The target is a DUF5634 family protein from Bacillales, or possibly one domain of it. The binding site spans a helical stretch and the neighbouring strands.

Target sequence: MEFQSREEVIRDLQKQMPSIMDEFDVEEIGVYEEEGEGNHYYMGYTVRKNGHVYMINTPYVKNDKKELTQAEETWTIQEEEGESKGYRSLNEVFQKINEKTLH

The binder is an antibody Fv, starting from: VH: QVQLVESGPEMRKPGESLKISCKTSGYILIDDWIAWVRQLPGKGLQWMGIISLADSETRYHPSVQGHVTMSTDSSLTTAYLQWSSLKASDTGIYYCARYFGALDYFFYQLSWGQGTLVTVSS VL: DIQLTQSPDSLAVSLGERATINCKSSQSLYSSDFDRNFLAWYQHKSGQPPKLLFFWATKRRSGVSDRFSGSGSGTDFTLTIDNLQAEDVALYYCQHLLKGTGNFGQGTKLEIK

Here is the predicted structure of the unmutated complex.
């Protein structure tokens, strides 16, 4: 896995936003980032869908230059009540979010 | 739902200073910017500039460059527009507007303030 | 600096008919990085803040009636209002959202004929 600067990862995330809003009918979207313990880092999106806010992210690790590489290719959904992990794509993430709003 | 609450109406004389504010509330997404947009009497909407709520990076429209100053508070939740020396031609309604943006692109407008009437007359 | 020119400056349209408002940009508003045109449309009624109708030229903001449509690309853009209603009487503006600025067009006044 190749390391990227934080700014490069943010740009890549931002380039996908219009497609995410169109494909998944998201009301609002922004970049999500959070430092973890040690060299861990989490990046993805904060989304508003059907009036609810979700943080969706994937794990990265930092090197000594503070550059990032993806640690896993899976997504986590965080919300007030907790988190769920192991989603292999944004399609799976939004399928799960849609299940929560339809039930 | 993010609300923008602007400071109240202002009356001033030419040459006086003024600082008006735009306070954000509610859940704020990353990469929010506050634009200032004015409407002078008998005119349309005029972009004045925009300031980042992430780091206070500021971009002025040339028509107001050097005449106004945009700033934020230390908590980055309130944006300010200020004049050191008002002109009668500054009379108008001043809106703040929240935009989501990155780099040289503003993706979409998010919310508007209610507007601040500024009256400058002798 | 990117300039936007709207046409017409004003128009009167009968209830139930179609209103068409054009916006021409001095430069292309298309971004290959995002595959989108950075053009927005607003409705502005006296005594209220402006209301966003469309962004990226064609994407309708949530809560905006499907009687409104946005189209165009590059330098030429159109806002269309079908089945005109009395509440559609307003000023309409286009805005570019490119190059770190957001100039508005001069506005178009829409009235009931």
């Amino acid at each position: 896995m190749e390391f990227q600067s934080r700014e490069e990862v943010i740009r890549d995330l931002q380039k996908q936003m219009p497609s995410i809003m169109d494909e998944f009918d998201v009301e609002e979207i922004g970049v999500y980032e959070e430092e973890g313990e040690g060299n861990h880092y989490y990046m993805g999106y904060t989304v508003r869908k059907n009036g609810h806010v979700y943080m969706i992210n994937t794990p990265y690790v930092k090197n000594d230059k503070k550059e990032l590489t993806q640690a896993e290719e899976t997504w986590t959904i965080q919300e007030e009540e907790g988190e769920s992990k192991g989603y292999r794509s944004l399609n799976e993430v939004f399928q799960k979010i849609n299940e929560k709003t339809l039930h | 739902q993010v609300q923008l609450v602007e400071s109240g109406p202002e009356m001033r004389k030419p040459g006086e200073s003024l600082k008006i504010s735009c306070k954000t509330s509610g859940y704020i997404l990353i990469d929010d910017w506050i634009a200032w947009v004015r409407q002078l009497p008998g005119k349309g909407l005029q972009w004045m500039g925009i300031i980042s709520l992430a780091d206070s990076e500021t971009r002025y429209h040339p028509s107001v460059q050097g005449h106004v100053t945009m700033s934020t508070d230390s908590s980055l939740t309130t944006a300010y527009l200020q004049w050191s020396s008002l002109k009668a031609s500054d009379t108008g309604i001043y809106y703040c507007a929240r935009y989501f943006g990155a780099l040289d692109y503003f993706f979409y407008q998010l919310s508007w303030g209610q507007g601040t009437l500024v009256t400058v007359s002798s | 600096d990117i300039q936007l020119t709207q046409s017409p400056d004003s128009l009167a349209v009968s209830l139930g008919e179609r209103a068409t408002i054009n916006c021409k940009s001095s430069q292309s508003l298309y971004s290959s990085d995002f595959d989108r045109n950075f053009l927005a449309w607003y409705q502005h009624k006296s005594g209220q803040p402006p209301k966003l109708l469309f962004f990226w030229a064609t994407k309708r903001r949530s809560g905006v009636s499907d009687r409104f449509s946005g189209s165009g690309s590059g330098t030429d853009f159109t806002l269309t209002i079908d089945n005109l209603q009395a509440e559609d009487v307003a000023l309409y503006y286009c805005q570019h959202l490119l190059k770190g600025t957001g100039n508005f067009g001069q506005g178009t006044k829409l009235e009931i004929k």

Binder residues carry H: (heavy) or L: (light), and unprefixed residues are the target's. Numbering is sequential along each chain. Every structure and binding outcome here is a computer prediction, not a measurement. Each step mutates the template, the best design so far, and is compared with it.

Q: Step 1 puts phenylalanine in place of H:Leu29, isoleucine in place of H:Phe100 and arginine in place of L:Lys59. The old residues respectively touch Glu28, Ile29 and Thr46, cover Gly30, and pair with Asp22. What happens?

A: The design is predicted to bind better and becomes the template. H:Phe29 takes over Gly30, whose lack of a side chain may suit a flat ring, while H:Ile100 only grazes the target. L:Arg59 forms salt bridges with Asp22 and Asp25 and hydrogen-bonds to the Met21 and Val26 backbone. Either gain could explain the result.

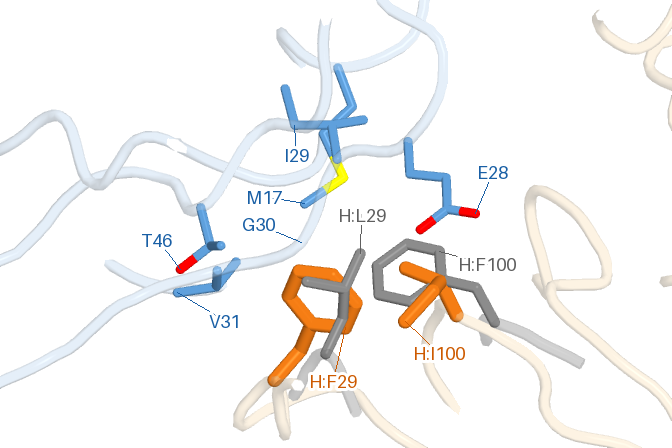
Mutations to H:Phe29 and H:Ile100 near Ile29, Gly30 and Thr46, with old side chains gray, new ones orange and target residues blue. The close-ups each come from a single predicted structure, whose polar contacts are dashed; the discussion ignores those that don't recur across predictions.

Q: Step 2 tries threonine in place of H:Tyr27 (on Thr46 and Val53), tyrosine in place of both H:Phe107 (on Gln14 and Met17) and L:Phe34 (on Lys15 and Pro18), and isoleucine in place of L:Arg61 (bonded to Glu27 and Glu28). How does it fare?

A: Predicted binding is far worse. Both new tyrosines keep the old contacts, but H:Thr27 and L:Ile61 lose theirs. Threonine may be too short to reach the strands.

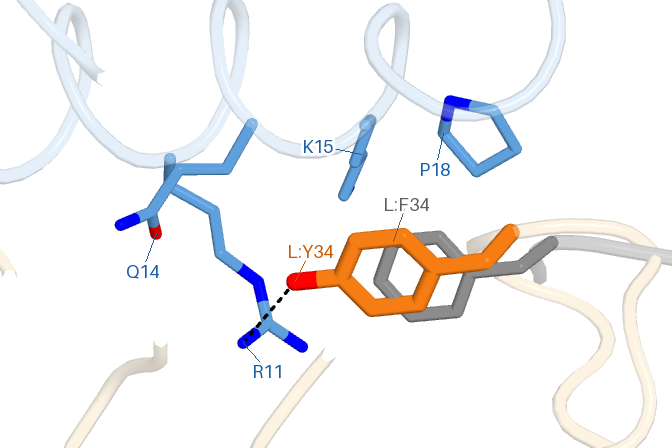
The mutation to L:Tyr34 beside Gln14, Lys15 and Pro18.

Q: Step 3 has tyrosine in place of H:Gly101 (backbone bonded to Gln14), tryptophan in place of L:Phe34 (on Lys15 and Pro18) and glycine in place of L:Arg36 (on Pro18, paired with Asp22). What follows?

A: These mutations are predicted to destabilize the complex greatly. L:Trp34 still meets the helix, but H:Tyr101 and L:Gly36 make no lasting contact, and H:Ile30 and H:Asp31 lose their bonds to the Val31 backbone. Loosening both helix and strand is the likely cost.

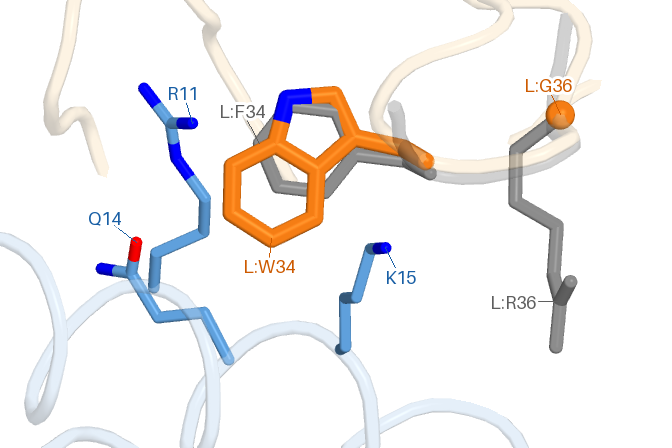
Mutations to L:Trp34 and L:Gly36 with Arg11, Gln14 and Lys15, the old binder overlaid on the new pose.

Q: Step 4 uses glutamine in place of H:Tyr27 (on Thr46 and Val53), arginine in place of H:Ile28 (no stable contact) and threonine in place of H:Ile30 (on Ile10, Val31 and Glu33). What is the effect?

A: The set is predicted to stabilize the complex and is carried forward. H:Gln27 keeps the old contacts and H:Arg28 brushes Thr46. H:Thr30 retains the backbone bond to Val31 and hydrogen-bonds to Glu33, so a polar group may suit this acidic neighbour. L:Asp33 also gains a salt bridge with Arg11.

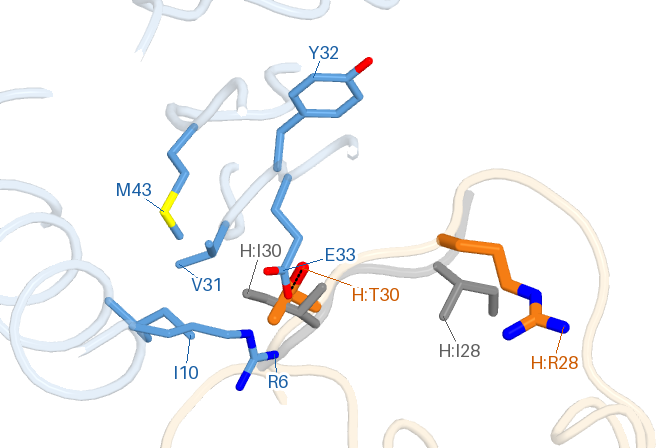
Mutations to H:Thr30 and H:Arg28 with Ile10, Val31 and Glu33.

Q: Step 5 places leucine in place of H:Phe29 (on Ile29, Gly30 and Thr46), isoleucine in place of H:Ala102 (grazing Gln14) and tyrosine in place of L:Asp33 (paired with Arg11). How does it compare?

A: It is predicted to bind far worse. The pose shifts, H:Leu29 slides toward Arg48 and Val53, and the H:Thr30 bond to Val31 breaks. H:Ile102 reaches Met17, but this apparently cannot offset the slip and the lost Arg11 bridge.

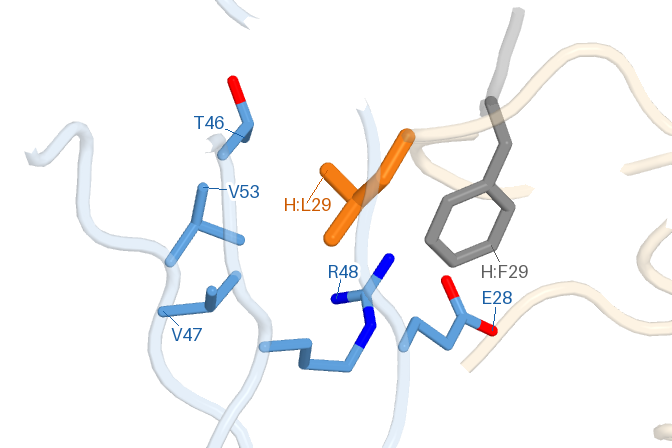
The mutation to H:Leu29 near Thr46, Arg48 and Val53, the old binder overlaid on the new pose.

Q: Step 6 brings methionine in place of H:Phe29 (over Gly30), phenylalanine in place of H:Tyr108 (on Met21, bonded to the Ile29 backbone) and asparagine in place of L:Arg36 (holding Pro18 and Asp22). What results?

A: The complex is predicted to be strongly destabilized. H:Met29 leaves Gly30, H:Phe108 lacks the hydroxyl to bond with Ile29, and the short, neutral L:Asn36 loses contact. Each loss could contribute.

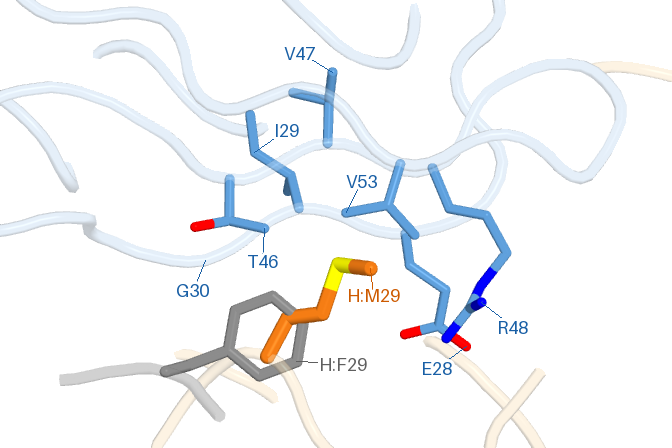
The mutation to H:Met29 among Glu28, Ile29, Gly30 and Thr46.

Q: What about step 7, with isoleucine in place of H:Phe29 (over Gly30), aspartate in place of H:Tyr105 (on Arg11), valine in place of L:Phe34 (on Gln14, Lys15 and Pro18) and asparagine in place of L:Arg36 (paired with Asp22)?

A: Much worse binding is predicted. The pose shifts and H:Ile29 drifts toward Val53, as leucine did. H:Asp105 and L:Asn36 find no steady partner, and L:Val34 scarcely reaches Lys15. The smaller side chains probably leave the helix poorly held.

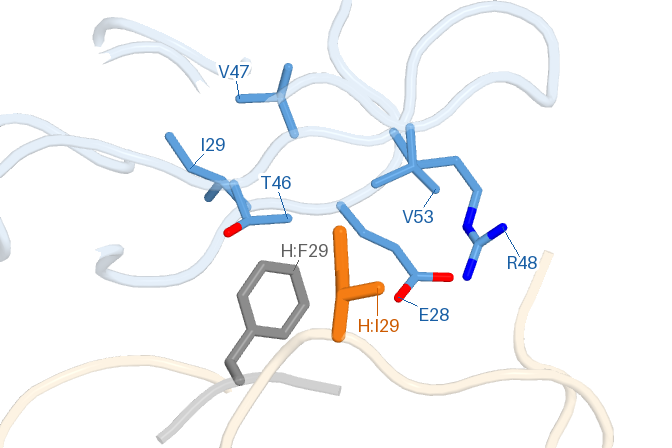
The mutation to H:Ile29 near Thr46, Arg48 and Val53, the old binder overlaid on the new pose.

Q: Step 8 combines leucine in place of H:Phe29 (over Gly30), glutamate in place of H:Asp31 (bonded to Gln14 and the Val31 backbone) and lysine in place of L:Arg59 (bonded to Met21, Asp22, Asp25 and Val26). What happens?

A: Though chemically conservative, the mutations are predicted to destabilize the complex severely. The pose shifts, H:Leu29 leaves Gly30, H:Glu31 only skims Gln14, and L:Lys59 keeps just Asp22. Side-chain shape seems to matter beyond charge.

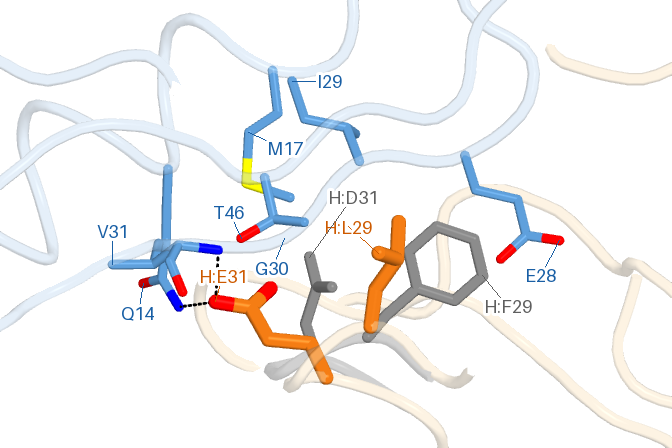
Mutations to H:Leu29 and H:Glu31 with Gln14, Glu28 and Thr46, the old binder overlaid on the new pose.

Q: Step 9 sets leucine in place of H:Phe29 (over Gly30), phenylalanine in place of H:Thr30 (bonded to Val31 and Glu33) and lysine in place of L:Arg36 (holding Pro18 and Asp22). How does it fare?

A: The design is predicted to bind much worse. In a shifted pose, H:Phe30 takes the patch H:Phe29 held, abandoning Val31 and Glu33. This suggests the patch attracts a ring, even at the cost of the loop's alignment. L:Lys36 keeps the Asp22 bridge.

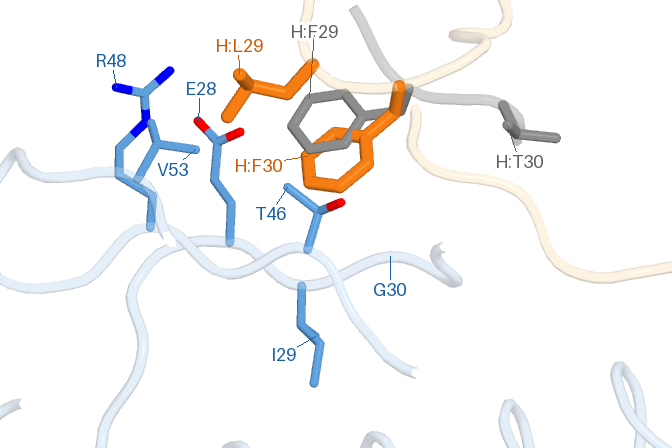
Mutations to H:Phe30 and H:Leu29 near Gly30, Thr46 and Val53, the old binder overlaid on the new pose.

Q: Step 10 tests tyrosine in place of H:Phe29 (over Gly30), arginine in place of L:Phe34 (against the helix) and leucine in place of L:Arg61 (paired with Glu28). What is the outcome?

A: A large destabilization is predicted. H:Tyr29 keeps the ring's contacts and bonds to Glu28, while L:Leu61 loses contact. L:Arg34 sits near Arg11, and L:Asp33 loses its bridge to that residue, so charge repulsion is a plausible cause.

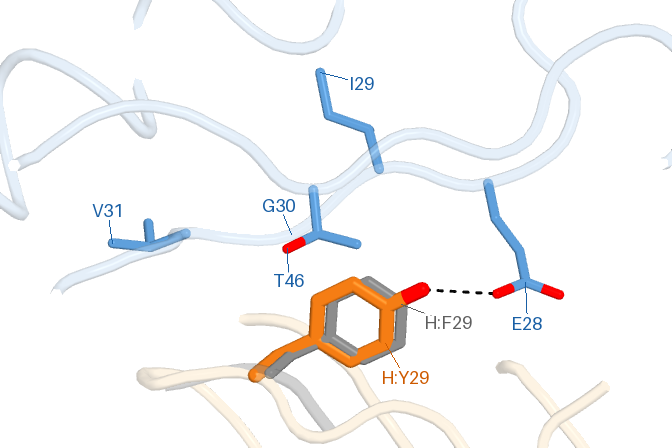
The mutation to H:Tyr29 beside Glu28, Gly30 and Thr46.

Q: Step 11 has methionine in place of H:Phe107 (on Gln14 and Met17), leucine in place of L:Phe34 (against the helix) and tyrosine in place of L:Arg61 (paired with Glu28). What follows?

A: Predicted binding is about the same, and the template stays. H:Met107 and L:Tyr61 lose contact, and L:Leu34 touches only Lys15. H:Phe106 now meets Pro18 and L:Asp33 switches its bridge to Lys15, perhaps compensating. The L:Arg61 bridge therefore looks dispensable.

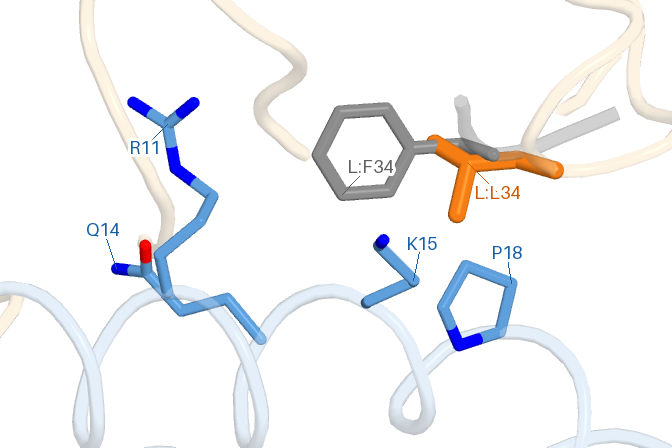
The mutation to L:Leu34 with Gln14, Lys15 and Pro18.

Q: Step 12 puts alanine in place of H:Ile100 (grazing Ile29 and Gly30), arginine in place of H:Tyr108 (on Met21 and Ile29) and tyrosine in place of H:Leu110 (on Glu28). What is the effect?

A: Binding is predicted to be far worse. H:Ala100 still brushes Ile29 and H:Tyr110 keeps Glu28. H:Arg108 bonds to the Ile29 backbone but loses the nonpolar contacts, suggesting that the bond alone is insufficient. H:Thr30 also releases Val31.

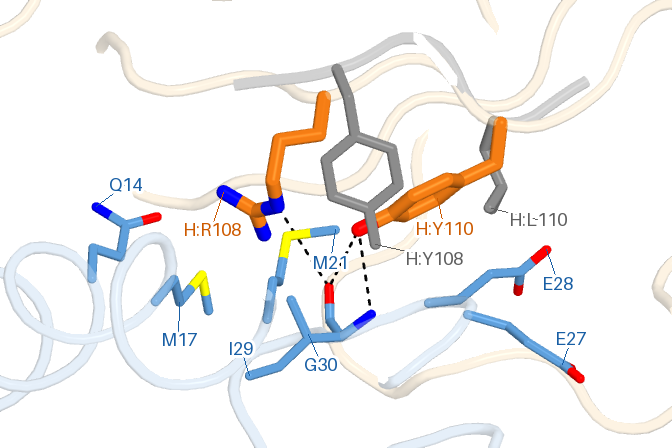
Mutations to H:Arg108 and H:Tyr110 with Met21, Glu28 and Ile29.

Q: Step 13 tries glutamate in place of H:Asp31 (bonded to Gln14 and Val31), histidine in place of H:Tyr108 (on Met21 and Ile29), aspartate in place of L:Phe34 (against the helix) and lysine in place of L:Arg59 (paired with Asp22 and Asp25). What results?

A: The design is predicted to bind far worse. No reliable pose emerges, so contacts cannot explain the result.

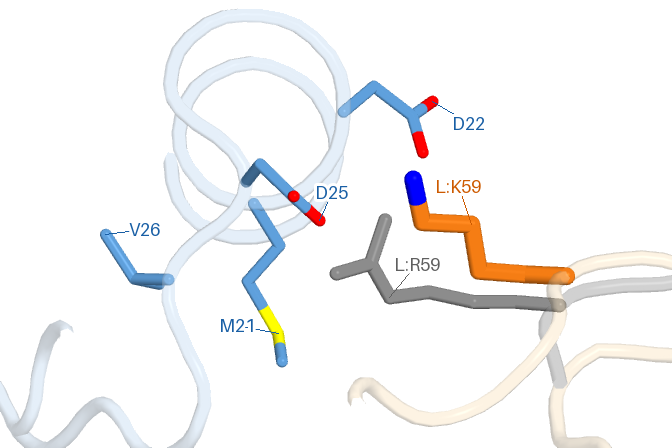
The mutation to L:Lys59 with Met21, Asp22, Asp25 and Val26.

Q: Step 14 uses leucine in place of H:Gln27 (on Thr46 and Val53), histidine in place of H:Thr30 (bonded to Val31 and Glu33) and lysine in place of L:Arg36 (holding Pro18 and Asp22). How does it compare?

A: It is predicted to bind worse. H:Leu27 and H:His30 largely preserve the old contacts, and the histidine adds a bond to Arg6. L:Lys36 loses the Pro18 backbone bond, and its loop neighbours release Gln14 and, in part, Lys15, which may be the cost.

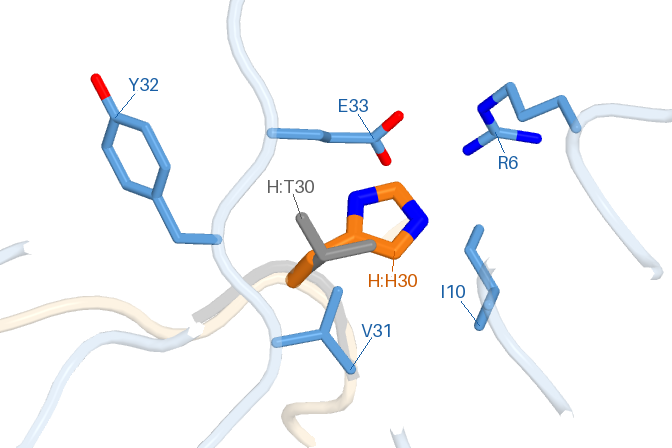
The mutation to H:His30 among Arg6, Val31 and Glu33.

Q: Step 15 brings tyrosine in place of both H:Gln27 (on Thr46 and Val53) and L:Phe34 (against the helix), and arginine in place of both H:Thr30 (bonded to Val31 and Glu33) and H:Leu103 (no stable contact). What happens?

A: These mutations are predicted to stabilize the complex, giving a new template. H:Tyr27 hydrogen-bonds to Glu28 and Arg48. H:Arg30 keeps the Val31 bond, lies against Ile10 and forms a salt bridge with Glu33. These gains plausibly outweigh its closeness to Arg6 and the binder's lost Arg11 contacts. L:Tyr34 preserves the helix contacts, and H:Arg103 has no steady partner.

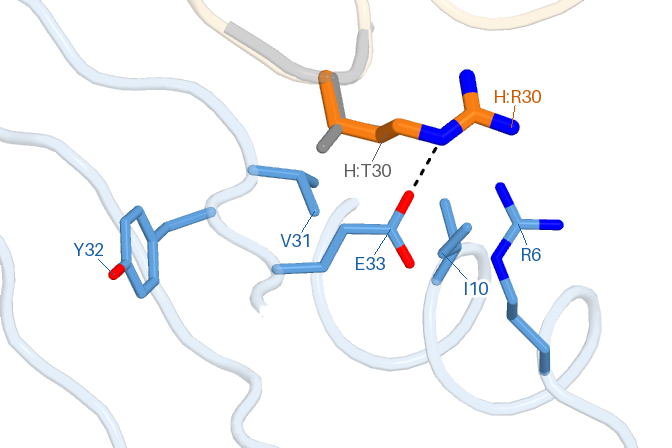
The mutation to H:Arg30 among Arg6, Ile10, Val31 and Glu33.

Q: Step 16 sets leucine in place of H:Arg28 (brushing Thr46) and proline in place of both H:Gly101 (grazing Gln14) and L:Ser62 (on Glu27). How does it fare?

A: The complex is predicted to be greatly destabilized. H:Leu28 and L:Pro62 lose contact, while H:Pro101 still grazes Gln14. Those direct losses are small, but H:Tyr27 also loses its side-chain bonds. Rigid prolines may distort the loops.

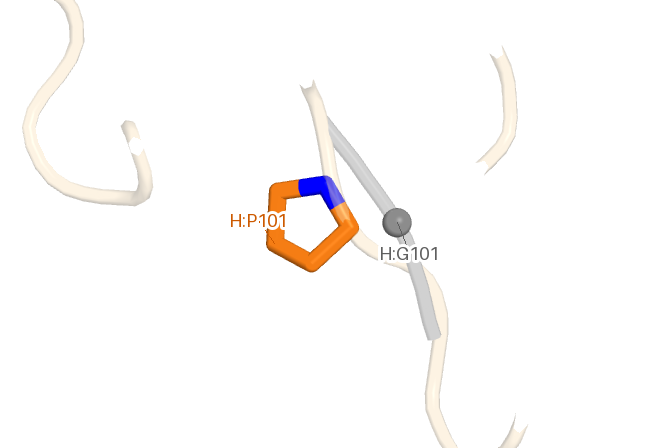
The mutation to H:Pro101, with no target residue close enough to draw.

Q: Step 17 has threonine in place of H:Asp31 (bonded to Gln14 and Val31), glutamate in place of H:Leu110 (on Glu28) and histidine in place of L:Asp33 (on Lys15). What follows?

A: Far worse binding is predicted. L:His33 keeps Lys15, but H:Thr31 loses the aspartate's bonds and H:Arg30 lets go of the Val31 backbone. H:Glu110 pairs with Arg48 yet sits near Glu28. Lost strand bonds and repulsion probably both contribute.

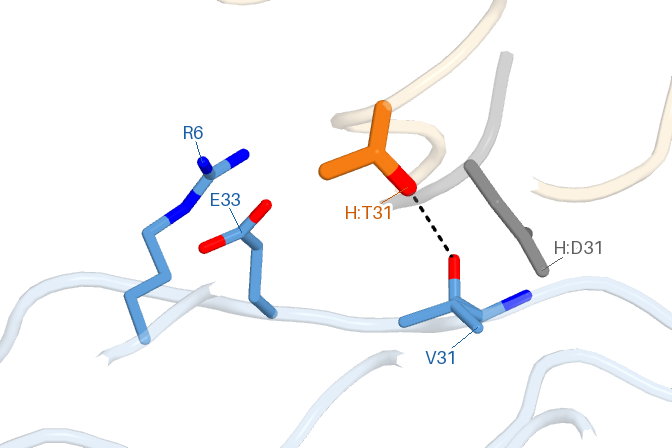
The mutation to H:Thr31 with Arg6, Val31 and Glu33, the old binder overlaid on the new pose.

The best design comes from step 15 and builds on steps 1 and 4. It has a confidently modelled interface and is predicted to bind far better than the start.

Its sequence is: VH: QVQLVESGPEMRKPGESLKISCKTSGYRFRDDWIAWVRQLPGKGLQWMGIISLADSETRYHPSVQGHVTMSTDSSLTTAYLQWSSLKASDTGIYYCARYIGARDYFFYQLSWGQGTLVTVSS VL: DIQLTQSPDSLAVSLGERATINCKSSQSLYSSDYDRNFLAWYQHKSGQPPKLLFFWATRRRSGVSDRFSGSGSGTDFTLTIDNLQAEDVALYYCQHLLKGTGNFGQGTKLEIK

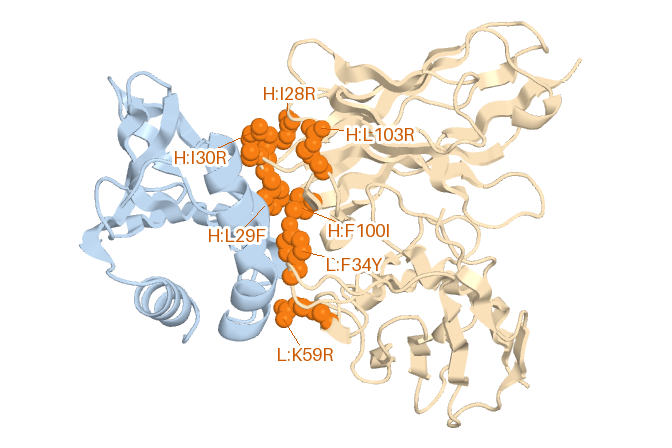
The final complex, target pale blue and binder pale orange, with side chains that differ from the start as orange spheres.

No mutation is tested alone, so individual roles remain inferences. Along the target's strands, the predictions favor H:Phe29 over Gly30, an Ile10- and Glu33-facing residue such as H:Arg30 that keeps the Val31 backbone bond, and the short acid H:Asp31 linking Val31 to Gln14. They favor tyrosine at H:27, bonding to Glu28 and Arg48, and at H:108, where the ring covers Met21 and the hydroxyl reaches Ile29.

Along the helix, they favor arginines at L:36 and L:59 for Asp22, Asp25 and the nearby backbone, and an uncharged side chain such as L:Tyr34 against Lys15 and Pro18. They disfavor aliphatic residues at H:29, lysine for either of those arginines, positive charge at L:34, an acid at H:110, and bulk or proline at H:101. Above all, they disfavor changes that pull the first heavy-chain loop off Val31.